# Varying a minibinder against a DUF4916 domain-containing protein

The starting design is a 64-residue minibinder that rests two helices against a DUF4916 domain-containing protein, mostly along one loop. All structures and outcomes described here are computed, and none comes from a laboratory measurement.

Target sequence: MTRTALDYDENWLEPEELNNLRRKLPLTYVHGVPVQVSDSGEVERIGLLLRTLPDQTLGREIVGGRVRFHETLRNALARHCEQDLGPLALPVFPTSLTPFHVAEYFPTQGVSKHYDPRQHAVALCYILQVRGECTPRQDALSFDWFAPQELLRDDIIADMCHGQHHIVKAALAHLGILP

Starting binder: MSRRERERQELLYKMAKVALATRAEWRNTGSQIGRDHYIMMMSRLRRRFTQQEIEEAIARVLAE

A model of the two together, with the target as the first chain:
């Protein structure tokens, strides 16, 4: 069966084959922490998606996902930005591939700050400035902007899945917003 | 026209408007960000719509 160029990875792999690979190899992920900046260049807002998790509860998360075979980090981030925030989002990518943070996800509680029972993954984390219109895709219930101080509230922290509040806090520190 | 087709045509129009705005930013200021966004928007358009649809949408926006 002939597949499109976008089918080299997740969309083309049988679910069992992907799960088998997940048991044998760490996977590479990219994350984008969405930000909007003021005309003076100051970060005004941080964006989070709201999704229904597999256990039917709600959770908030940043933009991101798996890097496909033969896909650059820039292209993976661009693809996930479009998939999560819609085709009218205009991301500004950094000129360097150096992430501000690296997050490690493990299928075992307590190994790191990030638990993901599906997999072991290494996520390269970037600041994702967005200049365009963000519209959540059908797989997300909403996309909401938060002032940096709001992200320190216990209820917002509790809503962030997979320990992602640690990534958001690292982003705020990187941006010079956390003391 | 169905609701789905109306939504598809609305998206085409919005994407064409954004593409032309990013092209104008690039042309007027030399902005590399504007150039990159224009190329990105055209790539997104080509993945979703035919060349004829895109050309017609661009012509419509330019006539406004």
């Amino acid at each position: 069966m002939t597949r499109t160029a976008l089918d080299y990875d997740e969309n083309w792999l049988e679910p069992e084959e992907l799960n088998n690979l997940r048991r044998k190899l760490p996977l590479t992920y990219v994350h984008g922490v969405p930000v909007q900046v003021s005309d003076s260049g100051e970060v005004e807002r941080i964006g989070l998606l709201l999704r229904t998790l597999p256990d039917q509860t709600l959770g908030r998360e940043i933009v991101g996902g798996r890097v496909r075979f033969h896909e650059t980090l820039r292209n993976a981030l661009a693809r996930h930005c479009e998939q999560d925030l819609g085709p009218l989002a205009l991301p500004v990518f950094p000129t360097s591939l150096t992430p501000f943070h690296v997050a490690e996800y493990f299928p075992t509680q307590g190994v790191s700050k990030h638990y993901d029972p599906r997999q072991h993954a290494v996520a390269l984390c970037y600041i994702l400035q967005v200049r365009g219109e963000c519209t959540p895709r059908q797989d997300a219930l909403s996309f909401d902007w938060f002032a940096p101080q709001e992200l320190l509230r216990d209820d917002i922290i509790a809503d962030m899945c997979h320990g992602q509040h640690h990534i958001v806090k690292a982003a705020l520190a990187h941006l010079g917003i956390l003391p | 026209m169905s609701r789905r087709e109306r939504e598809r045509q609305e998206l085409l129009y919005k994407m064409a408007k954004v593409a032309l705005a990013t092209r104008a930013e690039w042309r007027n200021t030399g902005s590399q960000i504007g150039r990159d966004h224009y190329i990105m928007m055209m790539s997104r358009l080509r993945r979703r719509f035919t060349q004829q649809e895109i050309e017609e949408a661009i012509a419509r926006v330019l006539a406004e």

On the binder's first helix, L11, K14, M15 and V18 cover target loop residues P87, L88 and L90, while E25 pairs with target R131. On the second helix, I33, H37, M40 and M41 lie along the target's L90, P91 and V92, with I33 and H37 also reaching R131. Further along, binder R44, R47 and R48 all form salt bridges with E82 on a target helix.

Each trial makes one mutation in the template, meaning the best design so far.

## 1. I39→L

Binder I39, on the second helix, has no consistent contact with the target. The calculation favors leucine, and L39 enters the template.

Leucine makes no lasting contact either, and binder I33 stops touching target R131. The contacts do not explain the gain, but leucine generally suits a helix better than isoleucine and may steady this one.

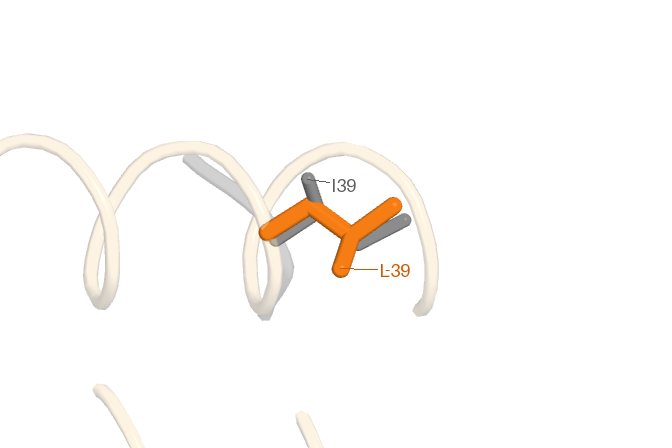
I39→L, with the old side chain in gray and the new in orange; target residues, blue in close-ups, are too distant to appear here. Dashes in these pictures mark polar contacts in a single prediction; only those that persist from model to model count as bonds in the text.

## 2. E25→W

E25, on the binder's first helix, forms a salt bridge with target R131. Tryptophan brings a large predicted loss, so the template keeps E25.

The variant cannot be placed reliably on the target, leaving its contacts unknown. Tryptophan removes the negative charge and adds a bulky ring, and either change could be responsible.

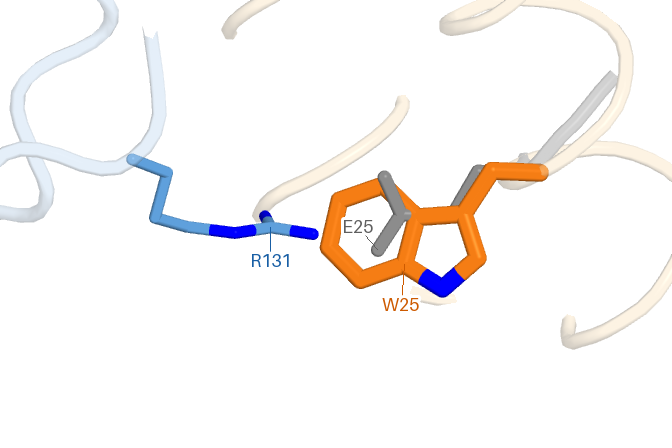
E25→W laid onto the template's pose, beside target R131.

## 3. T22→I

Binder T22, on the first helix, only grazes target L90. Isoleucine is strongly disfavored by the calculation and is set aside.

No dependable binding geometry emerges. So light a contact hardly explains the result, though the site may lack room for a larger side chain or may need threonine's hydroxyl.

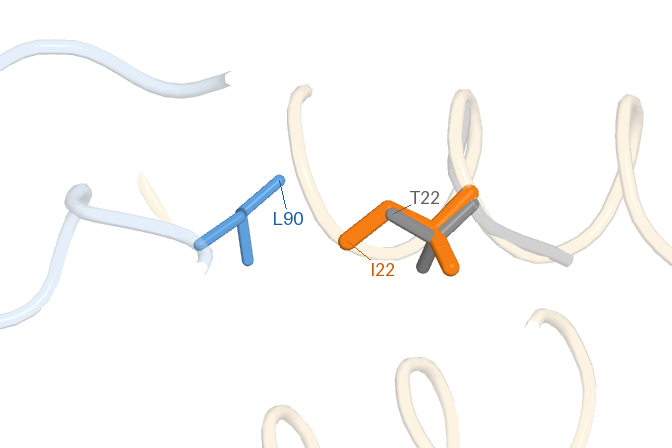
T22→I superimposed on the template's pose, with target L90.

## 4. R44→I

From the second helix, binder R44 lies against target E82 and P87, forms a salt bridge with E82, and hydrogen-bonds to the backbone of P87 and A89. The predicted loss with isoleucine is large, and R44 stays.

The variant's position on the target is uncertain. A short hydrocarbon side chain can supply neither the charge pair nor the hydrogen bonds, which probably anchor the binder to both the target's helix and its loop.

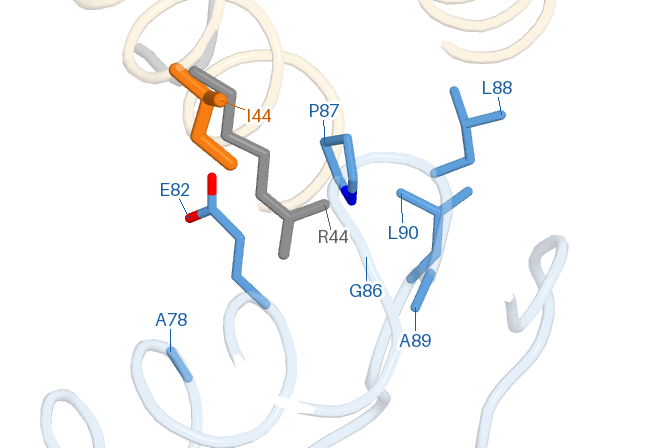
R44→I in the template's pose, among target residues including E82, P87 and A89.

## 5. M41→L

Binder M41, on the second helix, rests against target L90. The calculation strongly disfavors leucine, leaving the template unchanged.

There is no trustworthy model of the new contacts. Both residues are hydrophobic, so shape is the likely issue: slender, flexible methionine may fit where a branched side chain cannot.

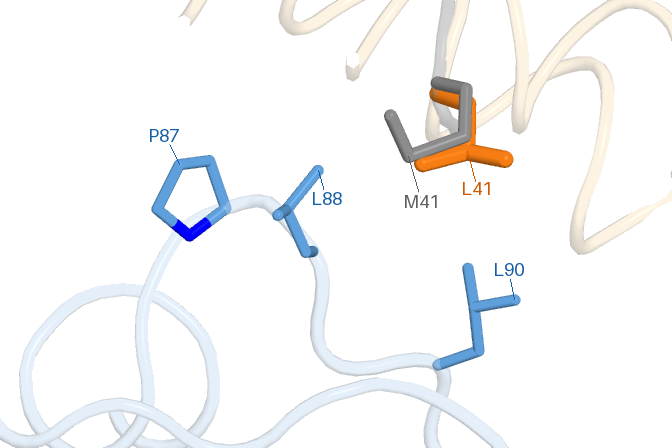
M41→L overlaid on the template's pose, near target P87, L88 and L90.

## 6. R27→K

R27 sits on the binder's first helix without regularly touching the target. Lysine gives a predicted gain and is carried forward with L39.

K27 keeps the positive charge and likewise finds no stable partner on the target. The interface offers no explanation, and the effect may arise within the binder.

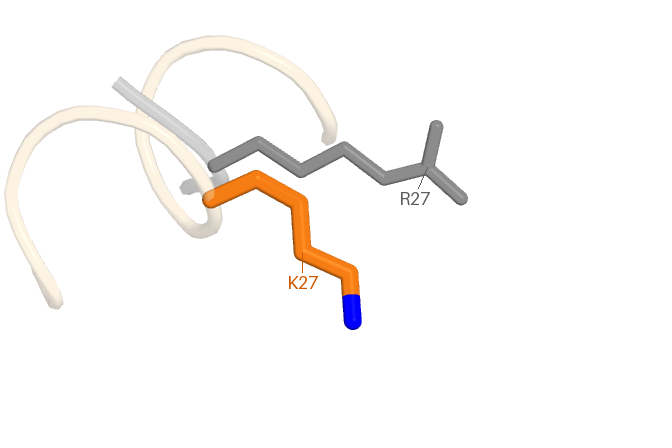
R27→K, with no target residue near enough to show.

## 7. R44→F

Binder R44 links target E82 to the loop backbone at P87 and A89. Phenylalanine is heavily disfavored by the calculation, and the template retains arginine.

The modelled complex is too uncertain to read. The ring offers a large, flat surface but has no charge or hydrogen-bond donors, suggesting that bulk cannot replace arginine's polar interactions.

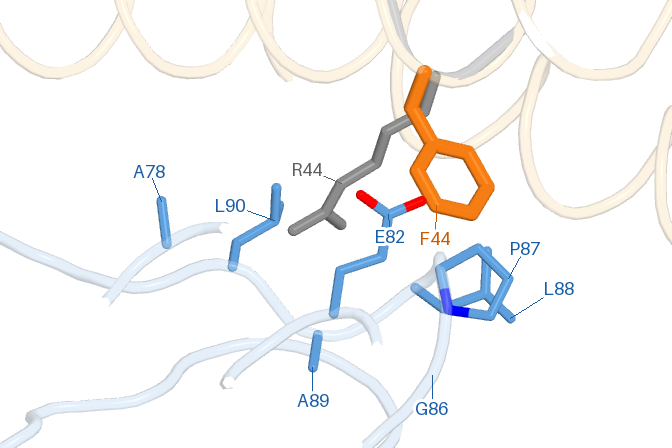
R44→F placed in the template's pose, with target E82 and the loop from G86 to L90.

## 8. R44→L

Besides making polar contacts, binder R44 presses against target P87. Leucine produces a large predicted loss and is not kept.

Again, no reliable pose results. Since leucine is comfortable in helices, poor helix formation is an unlikely common cause. All three replacements more plausibly suffer from losing the salt bridge and hydrogen bonds.

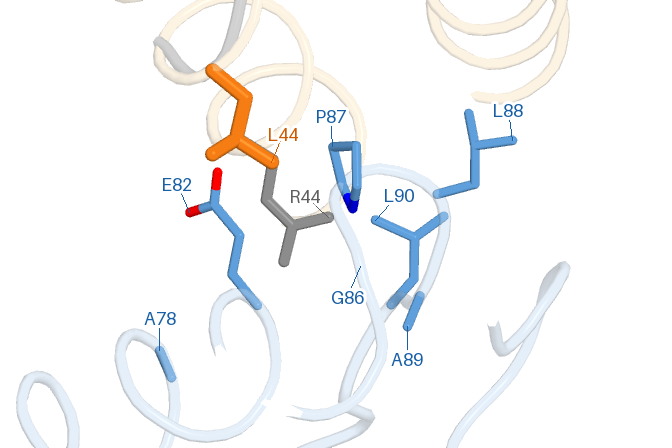
R44→L laid onto the template's pose, near target A78, E82, P87 and A89.

## 9. M15→E

M15, on the binder's first helix, covers target P87 and L88. With glutamate the predicted loss is large, so methionine remains.

The calculation does not settle on a convincing complex. Glutamate would put a charge against two nonpolar side chains, probably sacrificing hydrophobic contact while paying to shed water.

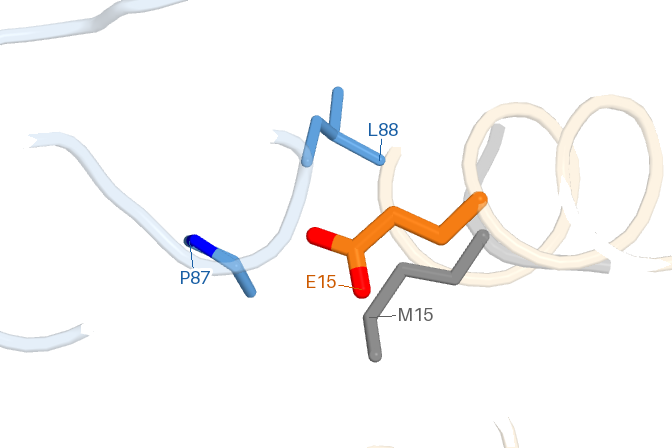
M15→E superimposed on the template's pose, beside target P87 and L88.

## 10. M41→E

Binder M41 makes a hydrophobic contact with target L90. The calculation strongly disfavors glutamate, and the template stands.

The new contacts cannot be assigned with confidence. A charge beside L90 is probably costly, but the loss with leucine suggests that this position needs methionine's shape as well as its nonpolar character.

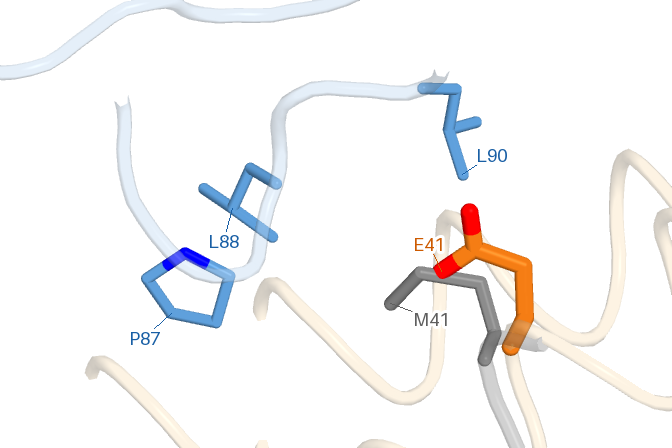
M41→E in the template's pose, with target P87, L88 and L90.

## 11. T29→L

Binder T29, on the first helix, makes no sustained contact with the target. Leucine is favored by the calculation and joins L39 and K27 in the template.

L29 gains no regular target contact, and the salt bridge between binder E25 and target R131 disappears. These contacts do not account for the gain, which may reflect leucine's greater helix preference. The bridge appears dispensable here, hinting that bulk contributed to the loss with E25→W.

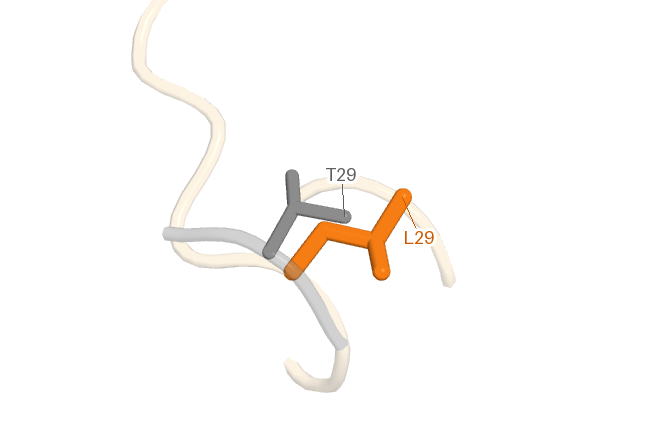
T29→L, with no target residue within drawing distance.

## 12. H37→Y

In the template, H37 on the second helix touches target L90 and hydrogen-bonds to the backbone of P91. Tyrosine leads to a predicted loss, so histidine stays.

Y37 preserves both interactions and also meets target R131. Binder E25 regains its bridge to R131, while binder I33 loses contact with target V92. The larger ring may shift the neighboring packing unfavorably.

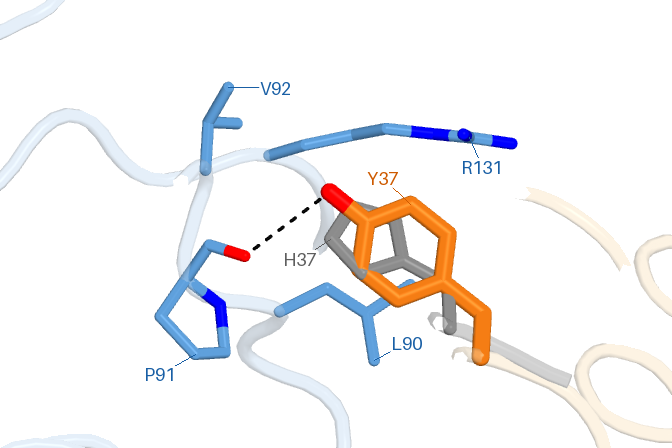
H37→Y with target L90, P91, V92 and R131.

## 13. R23→L

R23, on the binder's first helix, has no persistent target partner. The prediction is essentially unchanged with leucine, and the template keeps R23.

L23 also makes no steady contact. Elsewhere, binder R48 no longer lies near the like-charged target R137, but any relief of repulsion yields no clear benefit.

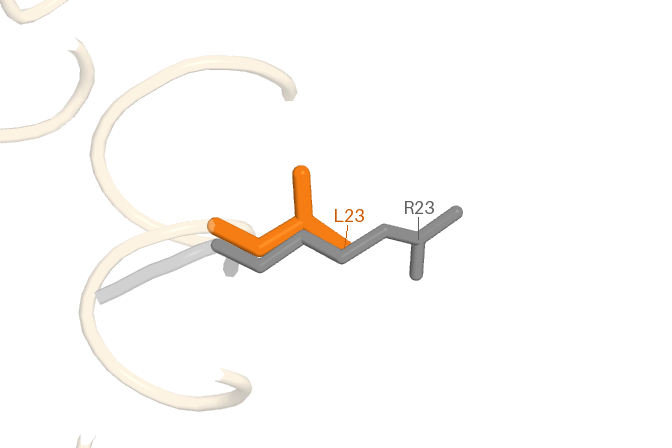
R23→L, with the target too far away to be drawn.

## 14. H37→I

Binder H37 combines contact with target L90 and a hydrogen bond to the P91 backbone. The calculation disfavors isoleucine, which is not adopted.

I37 touches target L90 and R131 but cannot make the hydrogen bond. Binder L11 and V18 gain contacts with target L88 and L90, respectively, and binder E25 again pairs with R131, so added contacts need not mean stronger predicted binding. The missing bond may matter, but tyrosine keeps it and is also disfavored. Histidine probably offers a suitable combination of size and polarity.

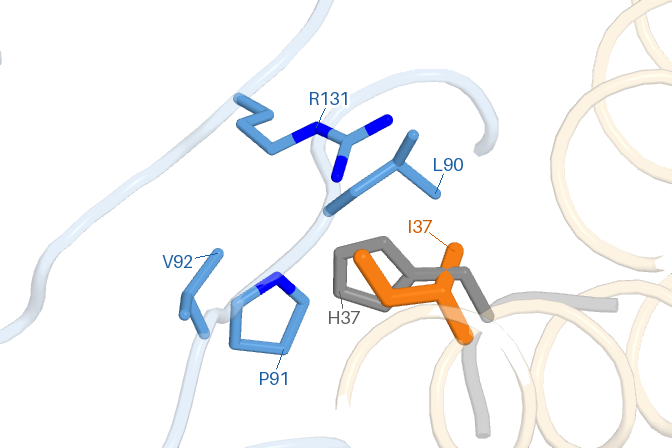
H37→I beside target L90, P91, V92 and R131.

## 15. R47→K

Binder R47, on the second helix, forms a salt bridge with target E82. Lysine is about neutral in the calculation, and the template remains as it is.

K47 maintains the bridge, although the template's bridge between binder K14 and target E133 is lost. Either positive side chain seems adequate at position 47.

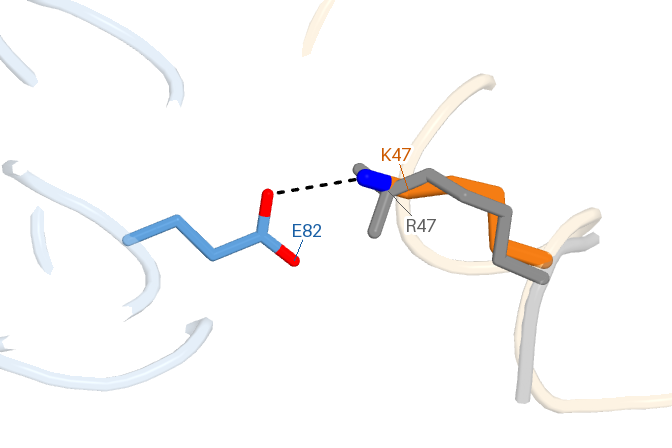
R47→K next to target E82.

## The final design and what the target wants

The best design overall carries I39→L, R27→K and T29→L. It shows a large predicted gain over the start, and its interface is modelled with confidence.

Final binder: MSRRERERQELLYKMAKVALATRAEWKNLGSQIGRDHYLMMMSRLRRRFTQQEIEEAIARVLAE

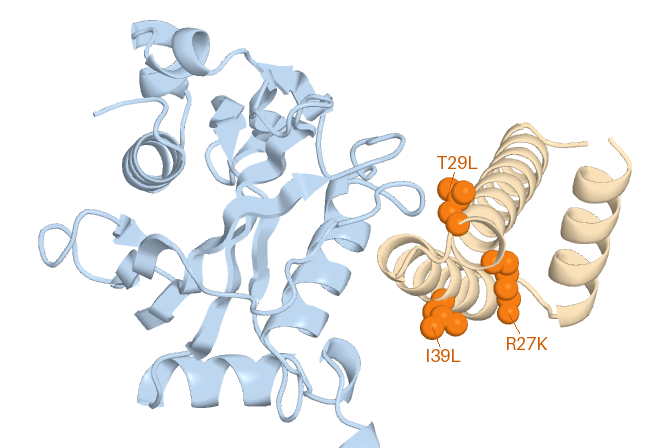
The final complex, with the target in pale blue, the binder in pale orange, and the side chains changed from the start as orange spheres.

The predictions favor a binder that covers the target's P87 to V92 loop with closely fitting, largely nonpolar side chains. Methionine is preferred at binder positions 15 and 41. Binder L11, K14, I33 and M40 complete this surface, though no trial tests them.

Polar contacts appear to hold that surface in place. The calculation favors arginine at binder position 44, reaching both target E82 and the loop backbone, and histidine at 37, bonding to the backbone of target P91. Binder R47 and R48 add positive charge around E82, with lysine serving about equally at 47.

The predictions argue against hydrophobic replacements for binder R44, glutamate at 15 or 41, leucine at 41, tyrosine or isoleucine at 37, isoleucine at 22 and tryptophan at 25. They favor preserving the central contacts and making changes away from the interface, with leucine at 29 and 39 and lysine at 27, where the benefit may come from steadier binder helices.